The starting design is an antibody Fv, a pair of heavy-chain and light-chain variable domains, set against a largely helical face of a bacterial plasmid stabilization protein. All structures and effects described here come from computer predictions of the interface, not from measurements.

Target: MAKYRVAFSDRAKKEMLSLSEETFNRIAEGCKRLEENPIPDGKHIKKLKGYESLFRLRVGDYRIVFHWKGSEVNIATILTRQDFGKKY

Starting design: VH: QVQLVESGGGVVQPGRSLRLSCAASGFSVSDYSMHWVRQAPGKGLEWVALIRRDEGEKYYADSVKGRFTISRDNSKNTVYLQVNTLRAEDTALYYCARDFSEFSDLLEGVLKYWGQGTLVTVSS VL: QSVLTQPPSVSAAPGQMVTISCSGSSSKVDLDGVSWYQHLPGTAPKLLIYDANKRPSGIPDRFSGSKSGTSVTLGITGLQTGDEADYYCGTYDESSNSVVFGGGTKLTVL

This is the structural model for those sequences.
């Protein structure tokens, strides 16, 4: 049983569907690990300063921005490393 | 690599039961929605049932509701279809299939991997 | 429940092109989420196209998908005798939590 429920925003769903199957699968596997542990480790998962309950997961060249509150993890957007750096 | 191997088919009389099995390798059946799809002789593909990963919700085609039960045994990495009160129209090749994604809100019902099928023949 | 309609058969010579249509009978059919399957007799069905126009790894680019208005279309170019198969469109119906397939199209390569 997953300890946390992971869901995707409409934006994140669209972004996932725009990816190659290989990248889709890698990111989905990363998001599945958030079901067990979304706690920041300073490397793969970081809390974003200046935002309430906003975090990012690193998967290769991608940054998965998620909101985490209680047992709920909501994937907000999936960005390249470059686009993530521009916004955050 | 992902593999699905169905078994348990056979020739049976109307009104009898069989249990079909779908042994999976290369992934955990607890992580994906799993489906049964059948093809009667000379007919197209007909979806039969699914079992979801999370709360294990089960859904069935109207043609089999009340007679068929989908289940899984995570310790054996196997999905089952209990087929009861079999009728002649249930004669078909039964396939097991896996969803594309672990998440039901991404590409639900897109059947990425399929087994080779197990044949059920219902005859008097 | 939604019904997906396909032509029962299509044919063309090797090297030519065919298209196979898949249309919904009601406004509840989500044509953006249509997948296409190839079913060669004696083998497992194979996913060719997902999300109307995307190819899984290993599917050659001579297979394509498109959406136009109330229908989706599978295109196959450079036909080979090995493409002779049944082709099914499919989609998920959220209202009944079920997968719906079209009736299938038999492709004959002459």
């Amino acid at each position: 049983m997953a300890k946390y429920r992971v869901a995707f925003s409409d934006r994140a769903k669209k972004e996932m569907l725009s990816l190659s199957e290989e990248t889709f699968n890698r990111i989905a596997e990363g998001c599945k690990r958030l079901e067990e542990n979304p706690i920041p480790d300073g490397k793969h998962i970081k809390k974003l300063k200046g935002y309430e309950s906003l975090f990012r997961l690193r998967v290769g060249d991608y940054r998965i921005v998620f909101h985490w509150k209680g047992s709920e993890v909501n994937i907000a957007t999936i960005l390249t490393r470059q686009d993530f750096g521009k916004k955050y | 690599q992902v593999q699905l191997v169905e078994s348990g088919g056979g020739v049976v009389q109307p009104g009898r039961s069989l249990r079909l099995s779908c042994a999976a390798s290369g992934f955990s059946v607890s992580d994906y929605s799993m489906h049964w799809v059948r093809q009667a002789p000379g007919k197209g593909l007909e979806w039969v049932a699914l079992i979801r990963r999370d709360e294990g919700e089960k859904y069935y085609a109207d043609s089999v509701k009340g007679r068929f039960t989908i289940s899984r045994d995570n310790s054996k990495n196997t999905v089952y279809l209990q087929v009861n009160t079999l009728r002649a129209e249930d004669t078909a090749l039964y396939y097991c299939a896996r969803d594309f994604s672990e998440f039901s809100d991404l590409l639900e019902g897109v059947l990425k991997y399929w087994g080779q099928g197990t044949l059920v023949t219902v005859s008097s | 429940q939604s019904v997906l309609t396909q032509p029962p058969s299509v044919s063309a010579a090797p090297g030519q092109m065919v298209t196979i249509s898949c249309s919904g009978s009601s406004s509840k059919v989500d044509l953006d989420g249509v997948s296409w399957y190839q079913h060669l007799p004696g083998t497992a069905p194979k996913l060719l196209i997902y999300d109307a126009n995307k190819r899984p790894s290993g599917i050659p680019d001579r297979f394509s998908g498109s959406k136009s208005g109330t229908s989706v279309t599978l295109g196959i170019t450079g036909l080979q005798t090995g493409d002779e198969a049944d082709y099914y469109c499919g989609t998920y119906d959220e209202s009944s939590n079920s997968v719906v397939f079209g009736g299938g199209t038999k492709l004959t390569v002459l």

Residues are numbered sequentially along each chain. Heavy-chain CDR-H3 makes most of the contact, laying Phe100, Phe103, Leu106 and Leu107 over a hydrophobic patch that includes target Phe8, Met16, Leu17 and Phe24. Around it, heavy-chain Asp31, Arg53 and Lys112 form salt bridges with target Lys32, Glu35 and Glu21, respectively. The light chain reaches target Leu17 and Glu21 through CDR-L2. Each design is made from, and compared with, the best one so far, called the template.

What does heavy-chain Arg53Leu do in CDR-H2?

Prediction: It is strongly deleterious. Arg53 pairs with target Glu35, a salt bridge that leucine cannot make. Losing it may be the cause, but the variant cannot be placed reliably on the target, so its contacts are unknown.

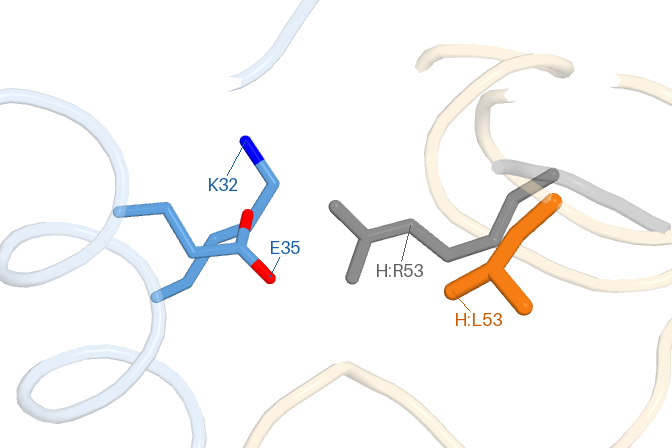
Heavy-chain Arg53Leu, overlaid on the template's pose near target Lys32 and Glu35, with the old side chain gray, the new one orange and target residues blue. In every panel, a dashed line is a polar contact in that particular model; only those that persist from model to model count as bonds in the text.

How does heavy-chain Asp105Gly fare with light-chain Lys54Val and Ser57Lys?

Prediction: The design ranks far lower. Heavy-chain Asp105 hydrogen-bonds to the backbone of target Phe8 and rests against Lys13, whereas glycine only grazes Lys13. Light-chain Val54 gives up the contact with target Leu17, while Lys57 keeps the backbone hydrogen bond to target Glu21. Heavy-chain Asp31 also stops packing against target Lys32. No single substitution can be blamed.

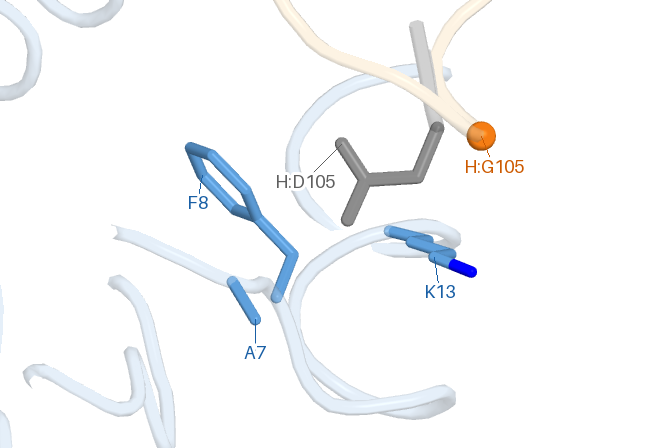
Heavy-chain Asp105Gly beside target Ala7, Phe8 and Lys13.

What about heavy-chain Asp105Ser with Lys112Arg, both in CDR-H3?

Prediction: The pair is expected to help, and becomes the template. Ser105 only brushes target Phe8 and Lys13, so the aspartate's hydrogen bond appears dispensable. Arg112 retains the salt bridge to target Glu21. Its broad guanidinium group may suit that carboxylate better, but either substitution could account for the gain.

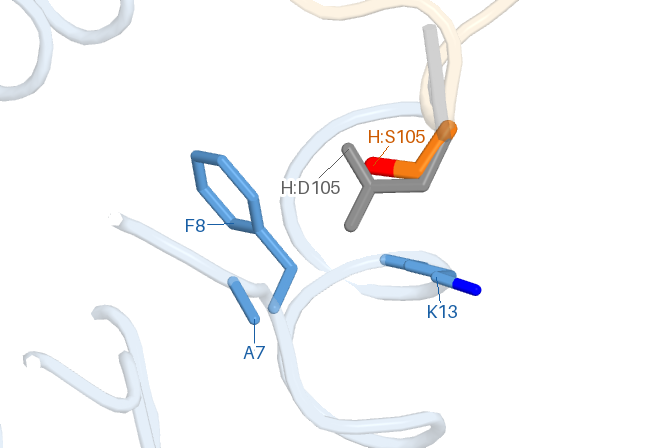
Heavy-chain Asp105Ser beside target Ala7, Phe8 and Lys13.

What follows from heavy-chain Arg112Leu?

Prediction: This is predicted to diminish binding sharply. The salt bridge to target Glu21 disappears, and the shorter, uncharged leucine hardly reaches that residue. As lysine and arginine both make the bridge, a long, positive side chain seems to be what matters.

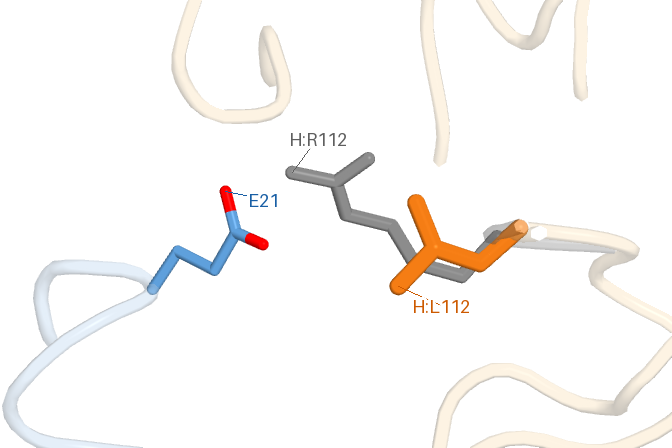
Heavy-chain Arg112Leu near target Glu21.

How does heavy-chain Leu107Tyr compare?

Prediction: It is neutral, and Leu107 stays. Tyrosine lies against target Leu17 and Phe24 just as leucine does, and light-chain Lys54 picks up a hydrogen bond to the backbone of target Leu17. This CDR-H3 position apparently has room for a ring but gains nothing from it.

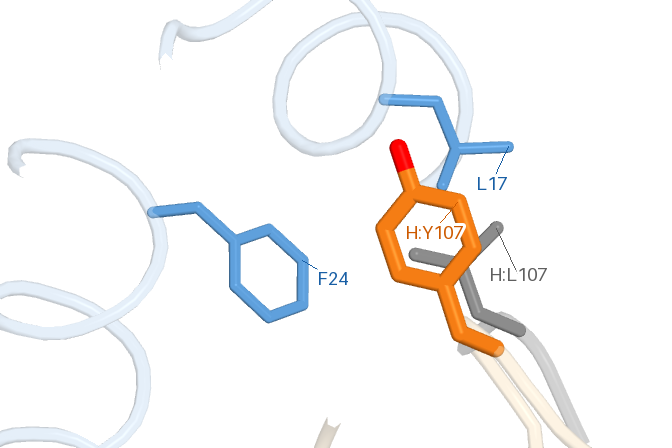
Heavy-chain Leu107Tyr with target Leu17 and Phe24.

What is the effect of heavy-chain Glu102Ile?

Prediction: It outperforms the template in silico and replaces it. Glutamate at this CDR-H3 position leans on target Lys32 without forming a salt bridge. Isoleucine keeps that contact and adds Ala28 and Glu29 on the same target helix. The likely benefit is wider nonpolar packing, perhaps helped by removing a negative charge near target Glu29.

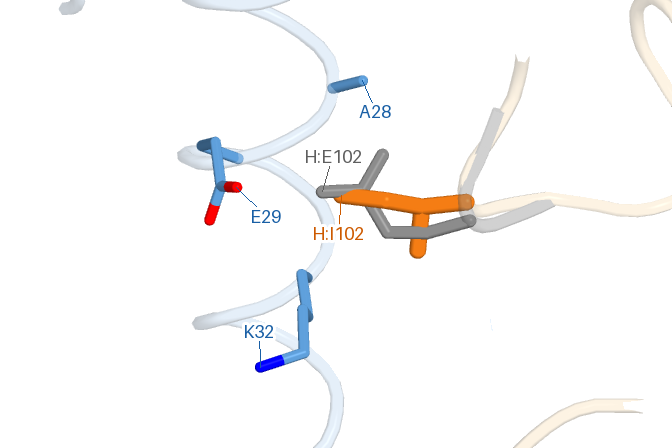
Heavy-chain Glu102Ile with target Ala28, Glu29 and Lys32.

And heavy-chain Ser101Leu, next door?

Prediction: The design ranks much lower. Serine and leucine both sit against target Phe24. The variant even gains hydrogen bonds, from heavy-chain Ser105 to target Lys13 and from light-chain Lys54 to target Leu17, so the contacts do not explain the drop. Possibly the loop needs a small residue here to keep its shape.

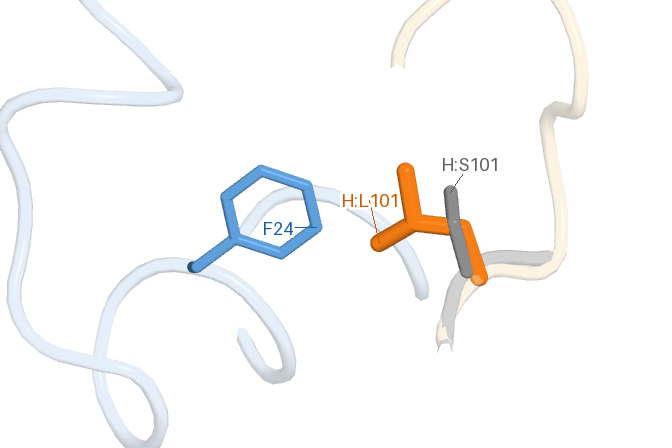
Heavy-chain Ser101Leu beside target Phe24.

What happens with tyrosines at two positions, heavy-chain Ser101Tyr and Arg112Tyr?

Prediction: Together they are expected to hurt badly. Tyr101 touches target Leu17 as well as Phe24, and Tyr112 offers target Glu21 a hydrogen bond in place of a salt bridge. Heavy-chain Phe100 loses target Phe24, heavy-chain Leu107 loses target Leu17, and light-chain Ser57 loses a hydrogen bond to target Glu21. Both crowding and the missing charge may contribute.

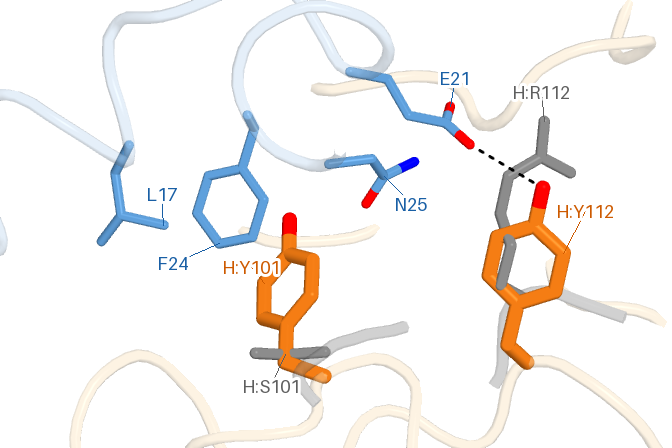
Heavy-chain Ser101Tyr and Arg112Tyr among target Leu17, Glu21, Phe24 and Asn25.

What does light-chain Lys54Arg do in CDR-L2?

Prediction: The ranking hardly moves, and Lys54 is kept. In the current template, lysine only skims target Leu17 and Ser18. Arginine settles against target Ser18 and hydrogen-bonds to the backbone of Ser18 and Leu19. Such bonds at the rim may be worth little because water can satisfy the same groups.

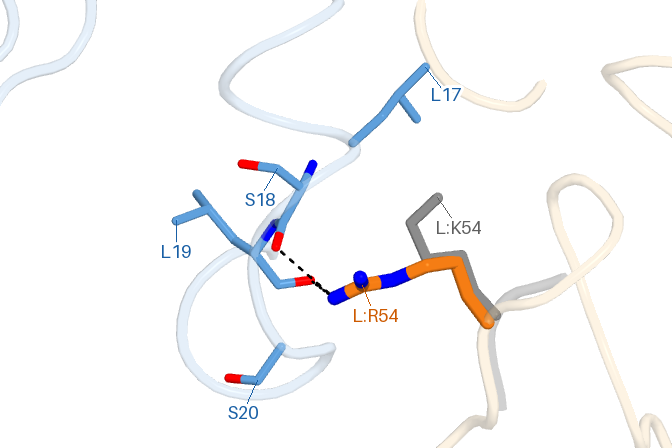
Light-chain Lys54Arg beside target Leu17, Ser18, Leu19 and Ser20.

How does heavy-chain Ser101Tyr perform alongside Phe103Ile?

Prediction: The combination underperforms heavily in silico. Heavy-chain Phe103 spans target Val6, Phe8, Ala28, Cys31 and Lys32, while the smaller isoleucine holds only Phe8 and Cys31. Tyr101 now lies against target Ala28 and Lys32 instead of Phe24, and heavy-chain Ile102 loses target Lys32. The ring at 103 seems to fill its site better, though the substitution at 101 could also explain the loss.

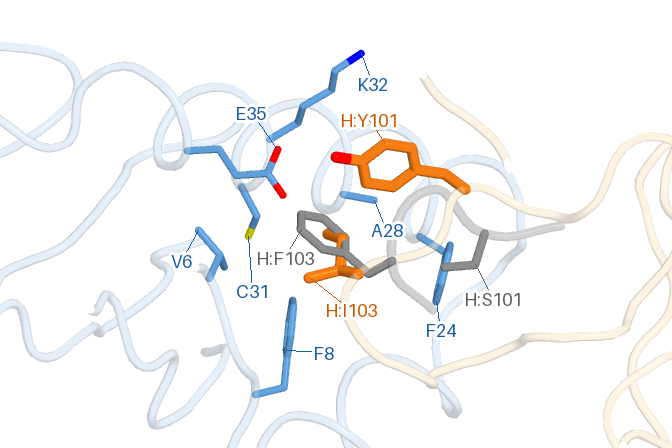
Heavy-chain Phe103Ile and Ser101Tyr with target Val6, Phe8, Phe24, Ala28, Cys31 and Lys32.

What comes of combining heavy-chain Tyr32Phe, Ile102Thr and Leu106Tyr?

Prediction: The set is markedly deleterious. Position 32 in CDR-H1 has no lasting contact either way. Thr102 keeps target Lys32 but lets go of Ala28 and Glu29, undoing the packing that isoleucine brings. Tyr106 adds target Leu17 to the leucine's partners, Phe8, Lys13, Met16 and Phe24, but its bulk and hydroxyl may fit this mostly nonpolar site poorly. The effects cannot be separated.

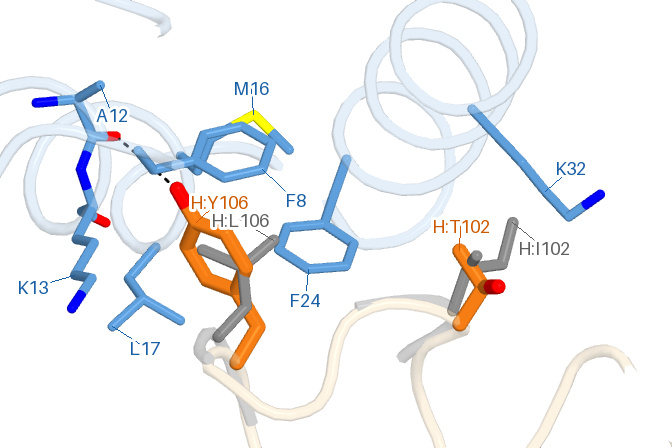
Heavy-chain Leu106Tyr and Ile102Thr with target Phe8, Lys13, Met16, Leu17, Phe24 and Lys32.

What about light-chain Gly33Glu in CDR-L1?

Prediction: It makes no appreciable difference and is not carried forward. Neither residue stays in contact with the target, so the added charge presumably has nothing to act on.

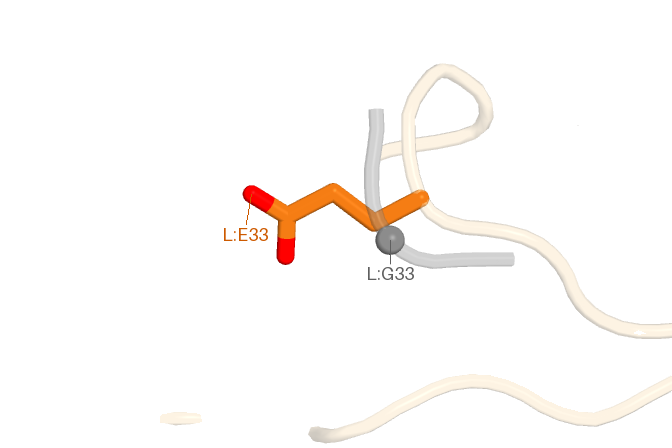
Light-chain Gly33Glu, with no target residue near enough to draw.

How do heavy-chain Arg53Lys, Ser105Trp and Leu106Phe fare together?

Prediction: They rank lower than the template. Lys53 preserves the salt bridge to target Glu35. Trp105 rests on target Phe8 and Lys13, which serine only brushes, and Phe106 adds target Leu17 to the leucine's contacts. Nothing obvious is lost, so the contacts leave the decline unexplained, although adjacent large rings might strain the loop.

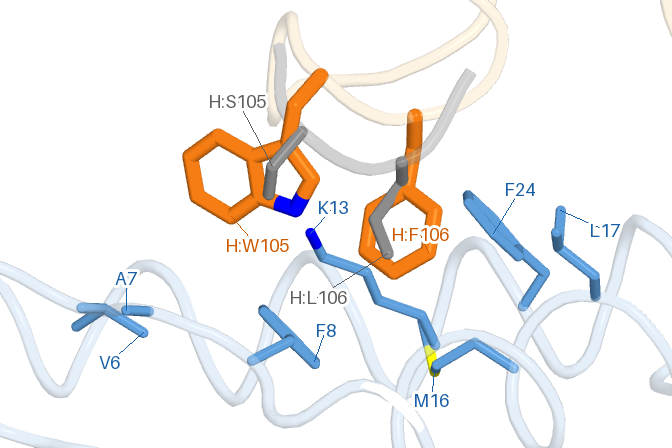
Heavy-chain Leu106Phe and Ser105Trp with target Phe8, Lys13, Met16, Leu17 and Phe24.

What does heavy-chain Ser101Trp do on its own?

Prediction: A large loss of binding is predicted. Tryptophan reaches beyond target Phe24 to Phe8, Met16 and Ala28, but heavy-chain Ile102 loses target Glu29 and heavy-chain Phe103 loses target Ala28. Along with the leucine and tyrosine designs, this suggests that bulk at 101 disturbs how the loop sits, whatever it touches itself.

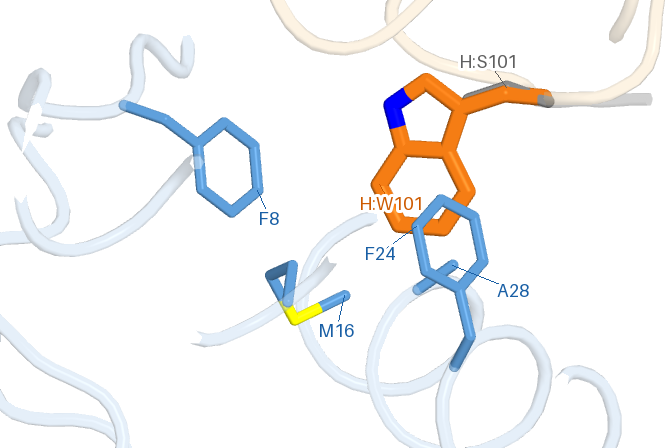
Heavy-chain Ser101Trp among target Phe8, Met16, Phe24 and Ala28.

What is the result of heavy-chain Ser33Asp, Gly56Ser and Glu108Lys, one in each CDR?

Prediction: The set is predicted to boost binding and becomes the template. None of these positions holds a persistent contact with the target before or after, so direct contacts offer no explanation. Loop shape or longer-range electrostatics could be involved, and the credit cannot be divided.

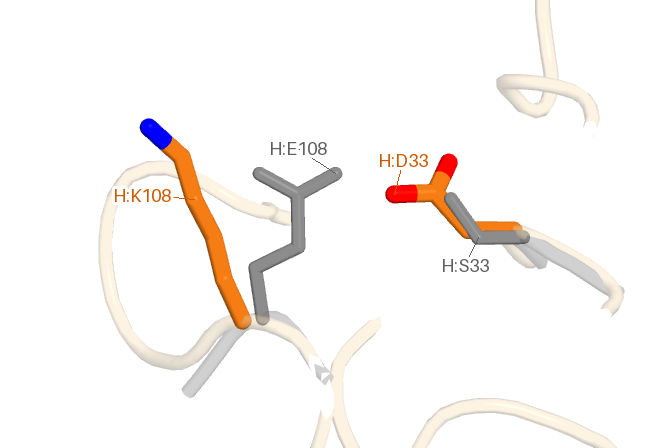
Heavy-chain Ser33Asp and Glu108Lys, with no target residue close enough to show.

What happens with light-chain Tyr50Phe, in the framework?

Prediction: The design is level with the template, which keeps its tyrosine. Tyr50 just grazes target Leu19 and Glu21, and phenylalanine makes no regular contact. Light-chain Ser57 also drops a hydrogen bond to target Glu21, suggesting that these peripheral interactions carry little weight.

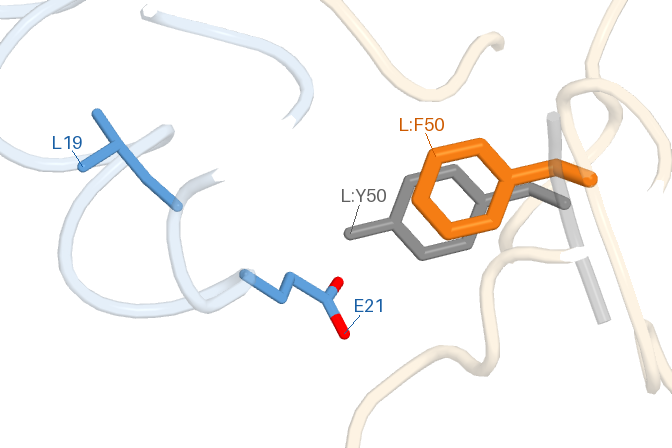
Light-chain Tyr50Phe near target Leu19 and Glu21.

How do heavy-chain Leu106Arg and Tyr113Glu perform with light-chain Ser57Thr?

Prediction: They are expected to hurt severely. No dependable pose emerges, so only the template's contacts offer clues. Heavy-chain Arg106 would bring a charge among target Phe8, Met16 and Phe24, close to the positive Lys13. Heavy-chain Glu113 would put an acid near target Glu21, to which light-chain Ser57 hydrogen-bonds. Either charge could be at fault, and a role for the threonine is not excluded.

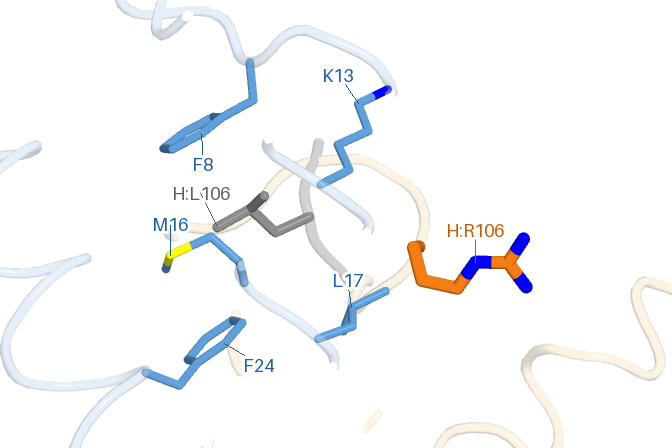
Heavy-chain Leu106Arg, overlaid on the template's pose among target Phe8, Lys13, Met16, Leu17 and Phe24.

What about heavy-chain Asp31Tyr with Leu106Met?

Prediction: The pair underperforms in silico. Tyr31, in CDR-H1, still lies against target Lys32 but cannot form the salt bridge, and heavy-chain Arg53 now sits close to that like-charged lysine. Met106 keeps target Phe8, Met16 and Phe24 but loses Lys13. Poorer charge pairing is a plausible cause, though the methionine may share in it.

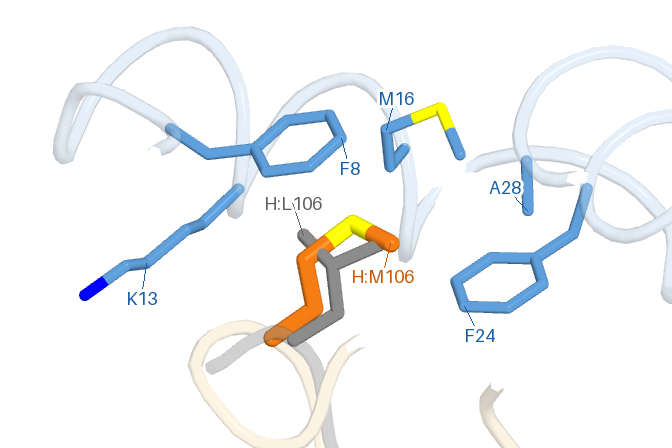
Heavy-chain Leu106Met with target Phe8, Lys13, Met16, Phe24 and Ala28.

The best design overall carries heavy-chain Ser33Asp, Gly56Ser, Glu102Ile, Asp105Ser, Glu108Lys and Lys112Arg, with the light chain unchanged. It ranks far higher than the starting design, and its interface is predicted with confidence.

Final design: VH: QVQLVESGGGVVQPGRSLRLSCAASGFSVSDYDMHWVRQAPGKGLEWVALIRRDESEKYYADSVKGRFTISRDNSKNTVYLQVNTLRAEDTALYYCARDFSIFSSLLKGVLRYWGQGTLVTVSS VL: QSVLTQPPSVSAAPGQMVTISCSGSSSKVDLDGVSWYQHLPGTAPKLLIYDANKRPSGIPDRFSGSKSGTSVTLGITGLQTGDEADYYCGTYDESSNSVVFGGGTKLTVL

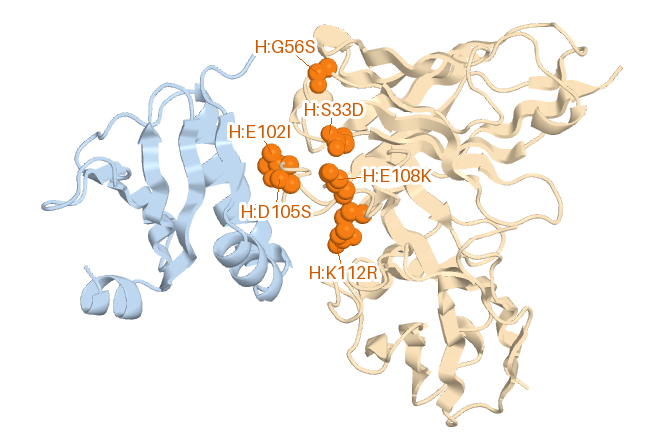
The whole final complex, with the target pale blue, the binder pale orange and the side chains that differ from the start as orange spheres.

For this target, the predictions favor a closely fitted hydrophobic CDR-H3 bordered by complementary charges. Heavy-chain Phe103 covers the site around target Val6, Phe8 and Cys31, Leu106 sits among target Phe8, Met16 and Phe24, and Phe100 lies against target Glu21 and Phe24. Heavy-chain 102 does best with the nonpolar isoleucine against target Ala28, Glu29 and Lys32, position 101 with a small serine, and position 107 with either leucine or tyrosine against target Leu17. At the border, the favored heavy-chain residues are positive at 53 for target Glu35, positive at 112 for target Glu21 and, less certainly, negative at 31 for target Lys32.

The predictions argue against giving up those salt bridges or adding bulk at heavy-chain 101. Every design that replaces heavy-chain Phe103 or Leu106 also ranks lower, though always with other substitutions present. Single light-chain substitutions at the rim change little, and extra contacts alone are no guarantee of a better predicted fit.